The target is a toxin from Thalassotalea, possibly just one domain of it: MANYILSNKADSDLAEIYEYGVLNFGKEQASNYLIGLHDKFELIIQNKFIGLSADEISLGLKRALHNSHVIFYQEQDANILIVRVLRSEMDFERHLY

The starting binder is a nanobody, numbered sequentially along its chain like the target: QVQLQESGGGLVQAGGSLRLSCAASGSPSNSFVMGWYRQAPGKLRELVAAITIGFRKLYADSVKGRFTISRDNAKNTVYLQMNSLKAEDTAVYYCNALAKPPRGSREYWGQGTQVTVSS

All structures and binding effects here are model predictions, and experiments might show something different.

The first variant puts proline in place of Arg106, a residue in the nanobody's CDR3 loop that lies against the toxin's Ile35 and forms a salt bridge with its Asp39. The modelled interaction gets much weaker, and the starting design remains the template for further mutations. No reliable binding arrangement emerges. Proline removes the charge, but it also restricts the backbone and lacks an amide hydrogen, so a distorted loop may be the larger problem.

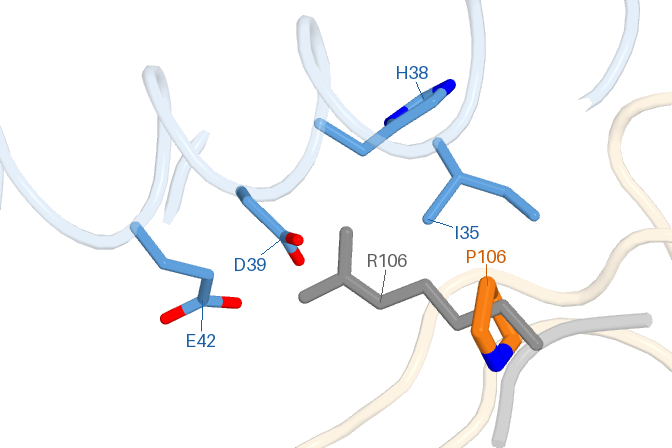
Proline in place of Arg106 near the toxin's Ile35 and Asp39, with the old side chain gray, the new one orange and target residues blue. Dashes in these pictures mark polar contacts in a single prediction; the text follows the consensus of the predictions, so the two can differ.

In CDR2, leucine goes in place of Ile53, which only grazes the toxin's Asp11. The modelled interaction is essentially unchanged, and the template stays. Leucine grazes Asp11 too, while the nanobody's Lys100 settles against the target's Tyr4. A side chain so marginally involved probably has little to gain from a change of shape.

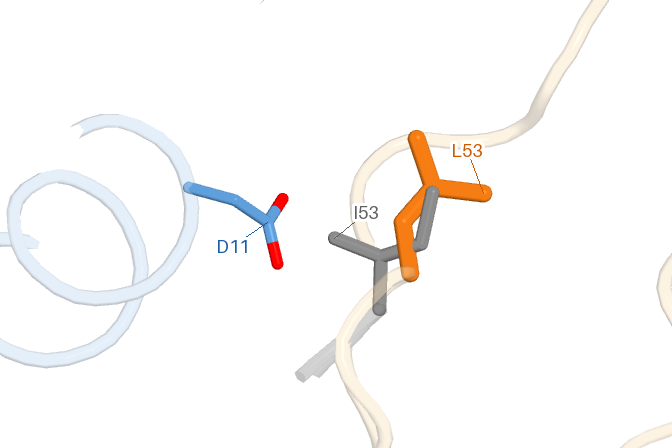
Leucine in place of Ile53, beside the toxin's Asp11.

Next comes leucine in place of Lys100, a CDR3 residue in light contact with the toxin's Tyr4. This weakens the modelled interaction, and the mutation is dropped. The complex cannot be placed with confidence, and so slight an original contact does not explain the loss.

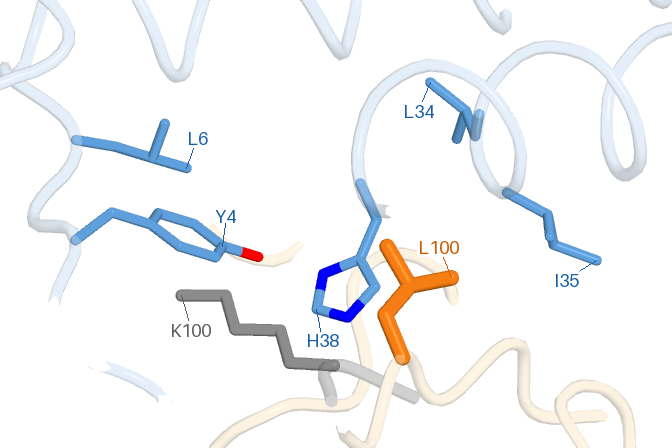
Leucine in place of Lys100, with the toxin's Tyr4, Leu34 and His38.

Aspartate in place of Leu98 alters a CDR3 side chain that rests on the toxin's Tyr18 and Ser31. The modelled interaction gets weaker, so leucine stays. There is no dependable structure to inspect, but a carboxylate would probably give up water here without replacing leucine's nonpolar packing.

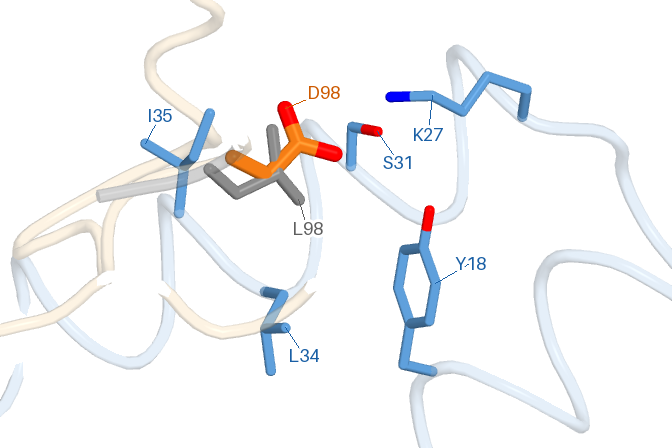
Aspartate in place of Leu98, overlaid on the template's pose near the toxin's Tyr18 and Ser31.

Tryptophan in place of Leu58 enlarges a CDR2 residue that has no consistent contact with the toxin. The result is a far weaker modelled interaction, and the template is retained. The variant finds no well-defined position on the target. Lost contacts cannot account for this, though the bulky indole ring may simply not fit.

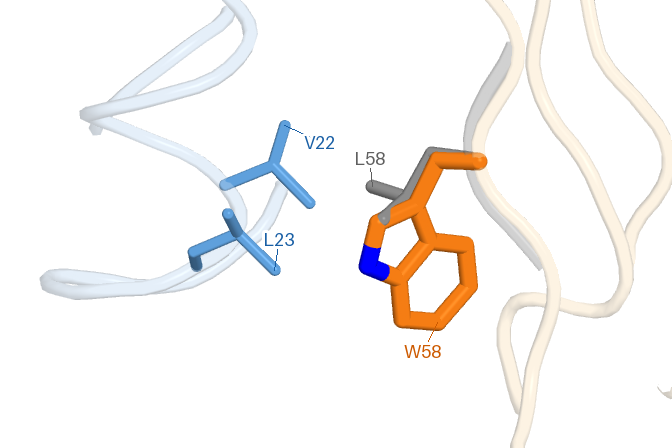
Tryptophan in place of Leu58, overlaid on the template's pose near the toxin's Val22 and Leu23.

One variant combines phenylalanine in place of Gly54, arginine in place of Asn96 and valine in place of Leu98. In the template, Gly54 of CDR2 brushes the toxin's Asp11, Asn96 of CDR3 hydrogen-bonds to its Lys27, and Leu98 meets its Tyr18 and Ser31. The modelled interaction weakens sharply, and none is kept. The binding geometry is uncertain. Arginine could repel Lys27, phenylalanine could crowd CDR2 and valine could fall short of its partners, but these effects cannot be separated.

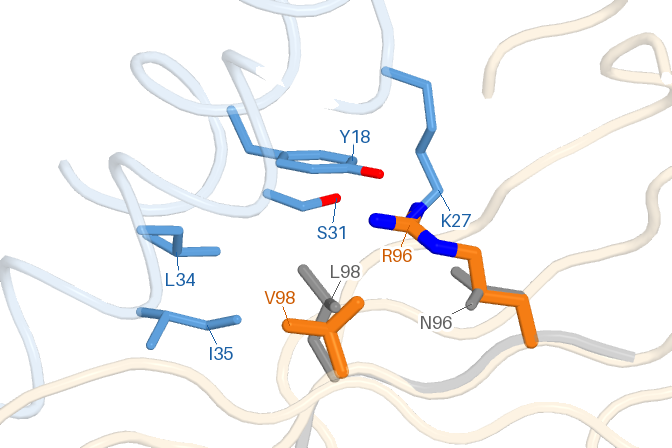
Valine in place of Leu98 and arginine in place of Asn96, overlaid on the template's pose near the toxin's Tyr18, Lys27 and Ser31.

Leucine in place of Val33 comes with glutamine in place of Leu98 and threonine in place of Arg106. Val33, in CDR1, lightly touches the toxin's Tyr18 and Leu34; Leu98 rests on Tyr18 and Ser31, and Arg106 reaches Ile35 and Asp39. Together they make the modelled interaction much weaker, and all are discarded. No trustworthy complex results, perhaps because neighboring packing contacts are disturbed at once.

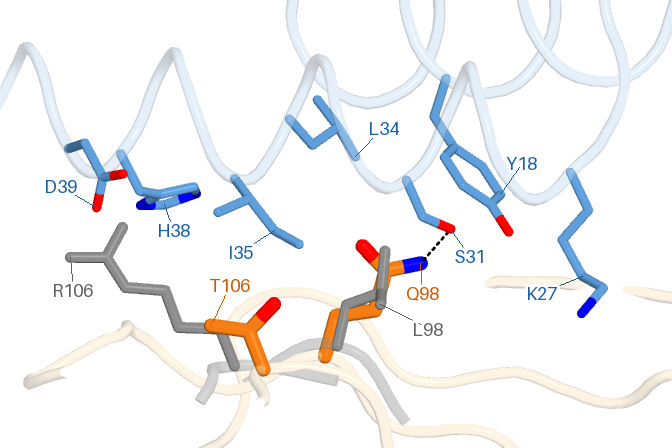
Glutamine in place of Leu98 and threonine in place of Arg106, with the toxin's Tyr18, Ser31, Ile35 and Asp39.

Serine in place of Arg56 shortens a CDR2 side chain that forms a salt bridge with the toxin's Glu16. The modelled interaction gets much stronger, and this variant becomes the template. Ser56 sits against the target's Asp11, hydrogen-bonding to it through both side chain and backbone, and the nanobody's Lys100 leans on Tyr4. The smaller residue likely lets CDR2 nestle against this helix, which seems worth more than a salt bridge at the end of a long, flexible side chain.

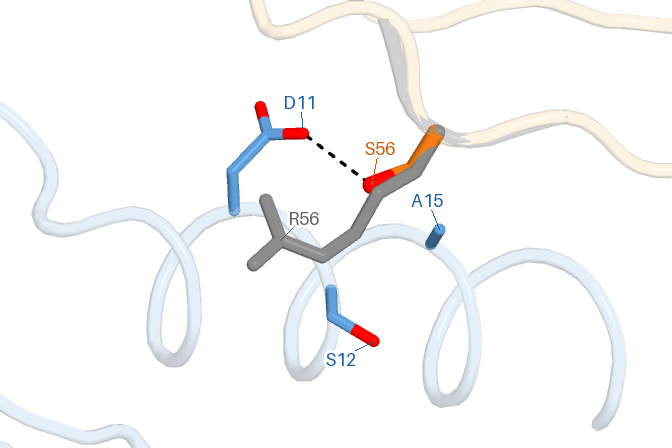
Serine in place of Arg56 near the toxin's Asp11, Ser12 and Ala15, with the old binder overlaid on the new pose.

The Ser56 template receives valine in place of Ile53, phenylalanine in place of Leu58 and threonine in place of Asn96. Ile53 skims the toxin's Asp11, Leu58 now lies on its Ala15 and Glu19, and Asn96 bonds to its Lys27. The modelled interaction holds about level, so the template stands. Val53 still skims Asp11, Phe58 keeps only Glu19, and Thr96 has no lasting partner. The nanobody's Arg106 lets go of Ile35 and Asp39, and Leu98 leaves Tyr18, but Val33 and Leu98 gain the target's Leu34 and Ser105 gains Ile35. The new packing may offset the losses.

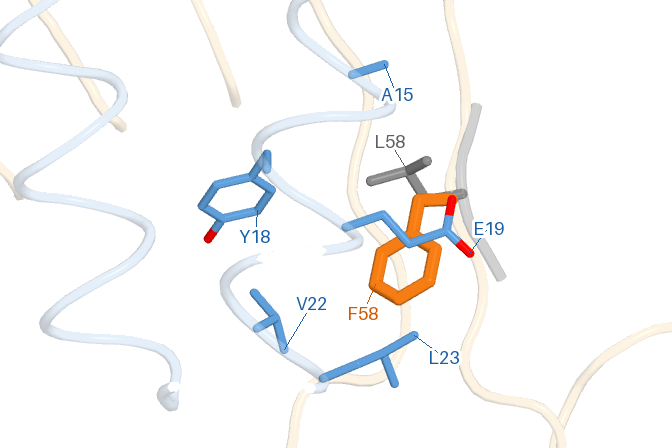
Phenylalanine in place of Leu58, with the toxin's Ala15, Glu19 and Val22.

Another combination has asparagine in place of Ser56, arginine in place of Pro101 and isoleucine in place of Arg106. Ser56 bonds to the toxin's Asp11, Pro101 of CDR3 just reaches its Asp39, and Arg106 engages Ile35 and Asp39. Little changes in the modelled interaction, and the template is kept. Asn56 retains a hydrogen bond to Asp11 and touches Ser12, Arg101 finds no stable partner, and Ile106 only brushes Ile35. The nanobody's Leu98 gains Leu34, while its Ser105 meets Ile35 and makes a backbone hydrogen bond to Asp39. Arg106 thus appears replaceable when a neighbor takes over.

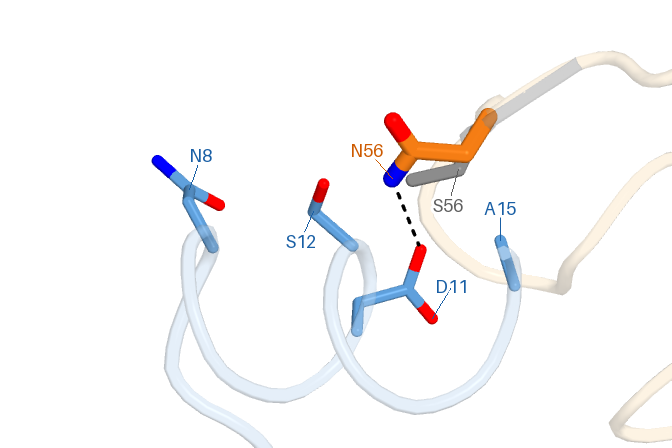
Asparagine in place of Ser56, with the toxin's Asp11, Ser12 and Ala15.

Serine in place of Thr52 joins asparagine in place of Ser56 and isoleucine in place of Leu98. Thr52, in CDR2, hydrogen-bonds to the toxin's Asp11 and lies against Ala15; Ser56 also holds Asp11, and Leu98 covers Tyr18 and Ser31. The modelled interaction becomes far weaker, and the set is rejected. Ser52 keeps its bond but loses Ala15. Asn56 bonds to Asp11 and touches Ser12 and Ala15, and Ile98 adds Ile35 to leucine's partners. Elsewhere, the nanobody's Phe32 loses Ile35, Leu58 loses Ala15 and Lys100 loses Tyr4. Individually conservative mutations may together loosen the fit.

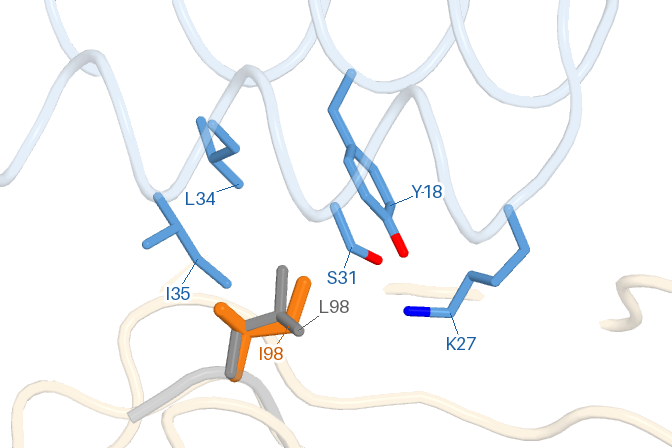
Isoleucine in place of Leu98, with the toxin's Tyr18, Ser31 and Ile35.

Isoleucine in place of Gly54 adds a side chain where the template's backbone hydrogen-bonds to the toxin's Asp11. A large weakening of the modelled interaction follows, so glycine stays. The complex is poorly defined. Glycine can adopt backbone angles that a branched residue resists, and this loop may need them to present its hydrogen bond.

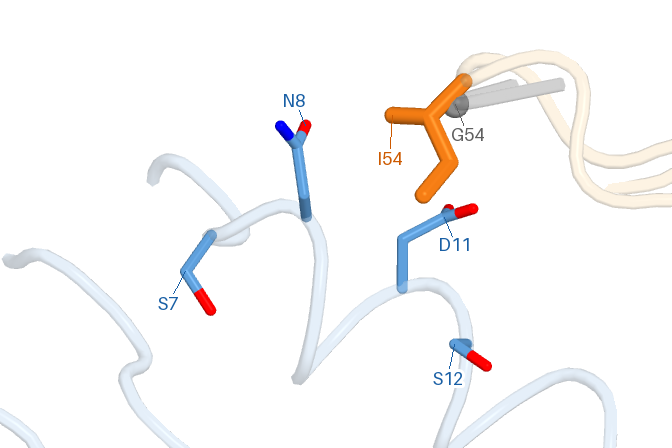
Isoleucine in place of Gly54, overlaid on the template's pose near the toxin's Asn8, Asp11 and Ser12.

Leucine in place of Phe32 is combined with aspartate in place of Thr52 and glycine in place of Ser56. Phe32, in CDR1, covers the toxin's Leu34, Ile35 and His38, while Thr52 and Ser56 both bond to Asp11. The modelled interaction is much weaker, and nothing carries forward. No convincing arrangement is found. Removing the hydroxyls and setting a negative charge beside Asp11 is a plausible cause, although no mutation is isolated.

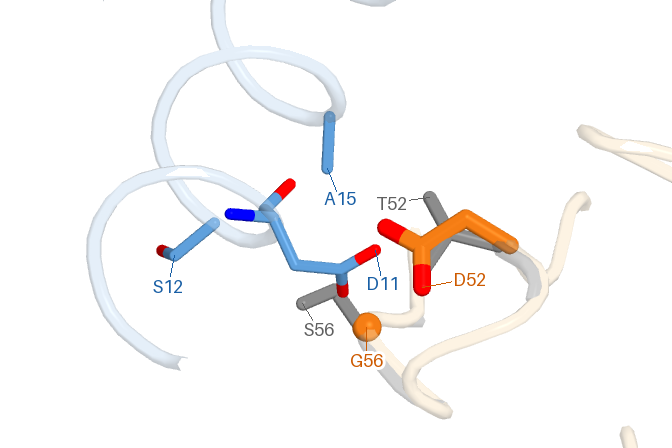
Aspartate in place of Thr52 and glycine in place of Ser56, overlaid on the template's pose near the toxin's Asp11 and Ala15.

Isoleucine in place of Gly54 returns, alongside isoleucine in place of Ser31 in the nanobody's CDR1 and arginine in place of Pro102 in its CDR3. Of the old residues, only Gly54 consistently contacts the toxin, at Asp11. The modelled interaction weakens greatly, leaving the template as it was. The binder's placement is again uncertain. Ile54 alone causes a large loss, so this says little about its companions.

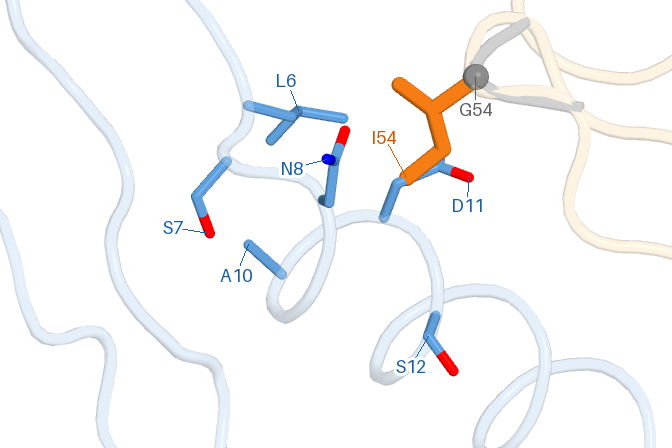
Isoleucine in place of Gly54, overlaid on the template's pose near the toxin's Ser7, Asn8 and Asp11.

Isoleucine in place of Phe32 changes the side chain lying across the toxin's Leu34, Ile35 and His38. The modelled interaction stays about the same, and the mutation is not adopted. Ile32 reaches the same partners, and the nanobody's Val33 now rests on Leu34. This patch apparently accepts nonpolar bulk without needing an aromatic ring.

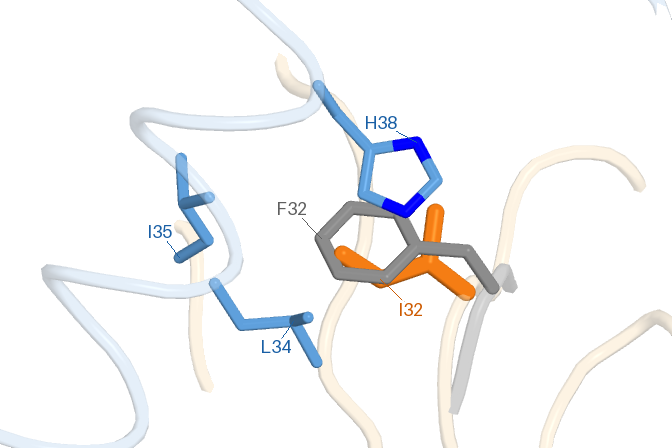
Isoleucine in place of Phe32, with the toxin's Leu34, Ile35 and His38.

Isoleucine in place of Phe32 now accompanies glycine in place of Ile53 and arginine in place of Pro102. Phe32 covers the toxin's Leu34, Ile35 and His38, Ile53 grazes Asp11, and Pro102 has no regular partner. The modelled interaction gets stronger, and all three mutations enter the template. Ile32 keeps the patch, Gly53 still grazes Asp11, and Arg102 lies against Asp39 and forms a salt bridge with it. The nanobody's Val33 gains Leu34, though Leu98 loses Tyr18 and Lys100 loses both Tyr4 and a salt bridge to Glu42. Since Ile32 alone is neutral, Arg102 is an appealing explanation, but Gly53 or the combination could matter too.

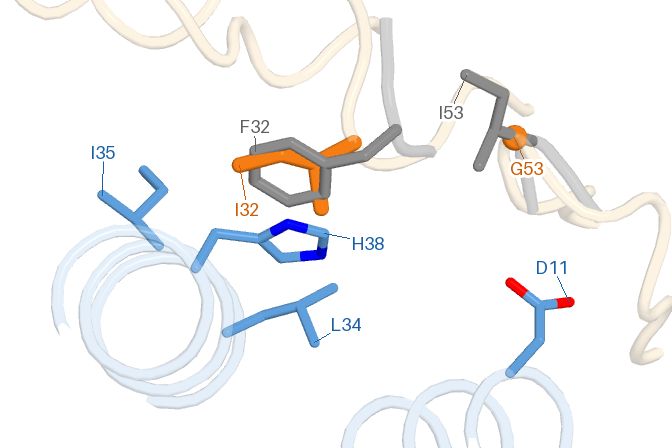
Isoleucine in place of Phe32 and glycine in place of Ile53, with the toxin's Asp11, Leu34, Ile35 and His38.

This template receives isoleucine in place of both Gly54 and Leu58, plus tyrosine in place of Lys100. Gly54 bonds to the toxin's Asp11, Leu58 lies on Ala15 and Glu19, and Lys100 brushes Tyr4 and His38. The modelled interaction gets weaker, and the variant is set aside. Ile54 trades the backbone bond for packing on Asp11, and Ile58 keeps leucine's partners. Tyr100 lies along Ile35, His38 and Asp39, hydrogen-bonding to Asp39 and the His38 backbone. The nanobody's Phe55 and Ser56 add bonds to Asp11 and Ser12, respectively. These gains may be outweighed by Ile54, given its earlier effect alone.

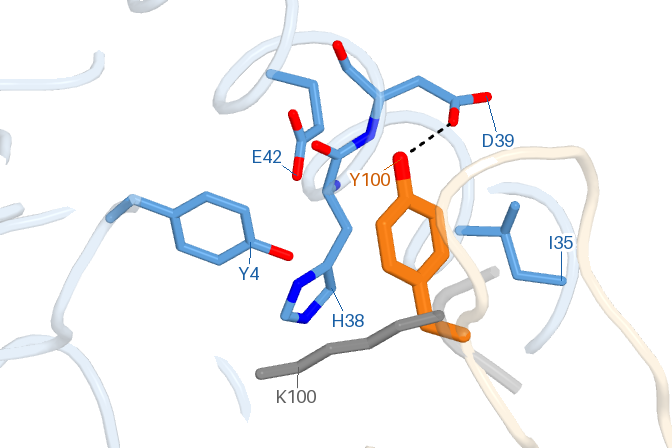
Tyrosine in place of Lys100, with the toxin's Ile35, His38 and Asp39.

Valine in place of Thr52 swaps a hydroxyl for a methyl group at a residue that bonds to the toxin's Asp11 and touches Ala15. The modelled interaction weakens, so threonine remains. Val52 nestles against the target's Leu14, Ala15 and Tyr18, and the nanobody's Phe55 meets Asn8 and Asp11, while Val33 loses Leu34. The extra packing probably fails to repay the lost hydrogen bond.

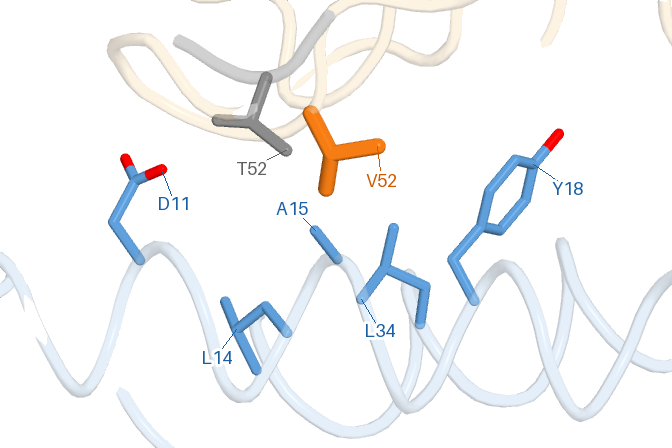
Valine in place of Thr52, with the toxin's Asp11, Leu14, Ala15 and Tyr18.

Valine in place of Thr52 is also tried with tyrosine in place of Lys100 and aspartate in place of Glu107. Thr52 contacts the toxin's Asp11 and Ala15, Lys100 skims Tyr4 and His38, and Glu107 of CDR3 forms a salt bridge with Lys27. There is no appreciable change in the modelled interaction, and the template stays. Val52 packs as before, Tyr100 again spans Ile35, His38 and Asp39 with hydrogen bonds, and Asp107 keeps Lys27 while bonding to Ser31. The nanobody's Arg106 loses its bridge to Asp39. Tyr100, Asp107 or both seem to offset the cost of valine.

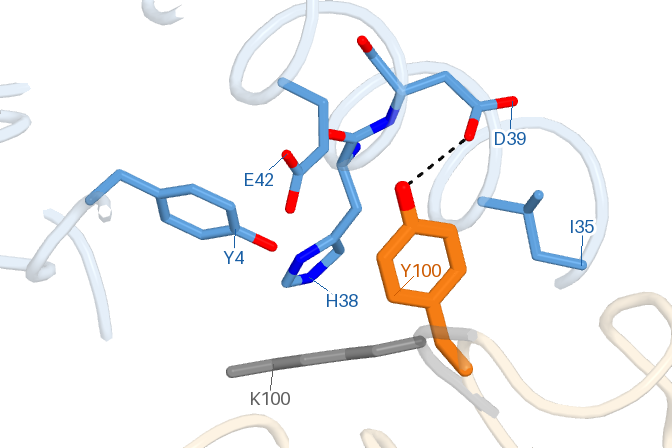
Tyrosine in place of Lys100, with the toxin's Tyr4, His38, Asp39 and Glu42.

The best design overall carries isoleucine in place of Phe32, glycine in place of Ile53, serine in place of Arg56 and arginine in place of Pro102. Its modelled interaction is much stronger than the starting nanobody's, and its interface is predicted with confidence.

Its sequence is: QVQLQESGGGLVQAGGSLRLSCAASGSPSNSIVMGWYRQAPGKLRELVAAITGGFSKLYADSVKGRFTISRDNAKNTVYLQMNSLKAEDTAVYYCNALAKPRRGSREYWGQGTQVTVSS

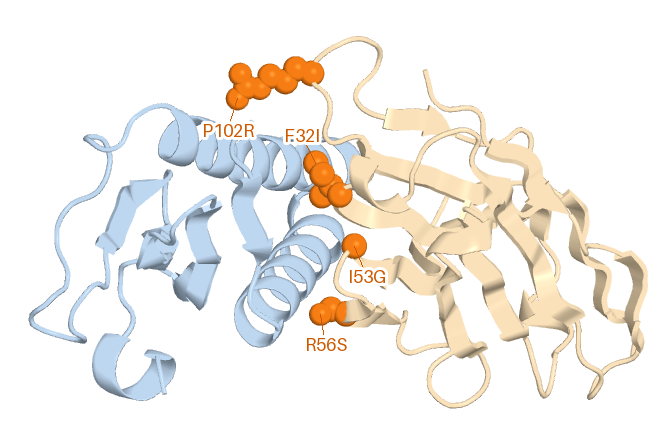
The whole final complex, with the toxin pale blue, the nanobody pale orange and side chains that differ from the start as orange spheres.

The predictions favor a compact CDR2 that offers hydrogen bonds to the toxin's Asp11: threonine at binder position 52, glycine at 54 and serine at 56, with leucine at 58 resting on the target's Ala15 and Glu19. They also favor nonpolar side chains over the toxin's Tyr18, Ser31, Leu34, Ile35 and His38, supplied by isoleucine or phenylalanine at 32, valine at 33 and leucine at 98.

Complementary charges complete the predicted interface. The binder's Arg102 and Arg106 pair with the toxin's Asp39, although the Arg106 bridge can be compensated for. The toxin's Lys27 meets an acidic residue at binder position 107, along with Asn96 and the framework's Tyr37 and Trp109.

The predictions argue against arginine at 56, isoleucine at 54, tryptophan at 58, aspartate at 98, leucine at 100, proline at 106 and valine alone at 52. Around the toxin's Asp11 especially, they favor small residues with well-placed hydrogen bonds over added bulk.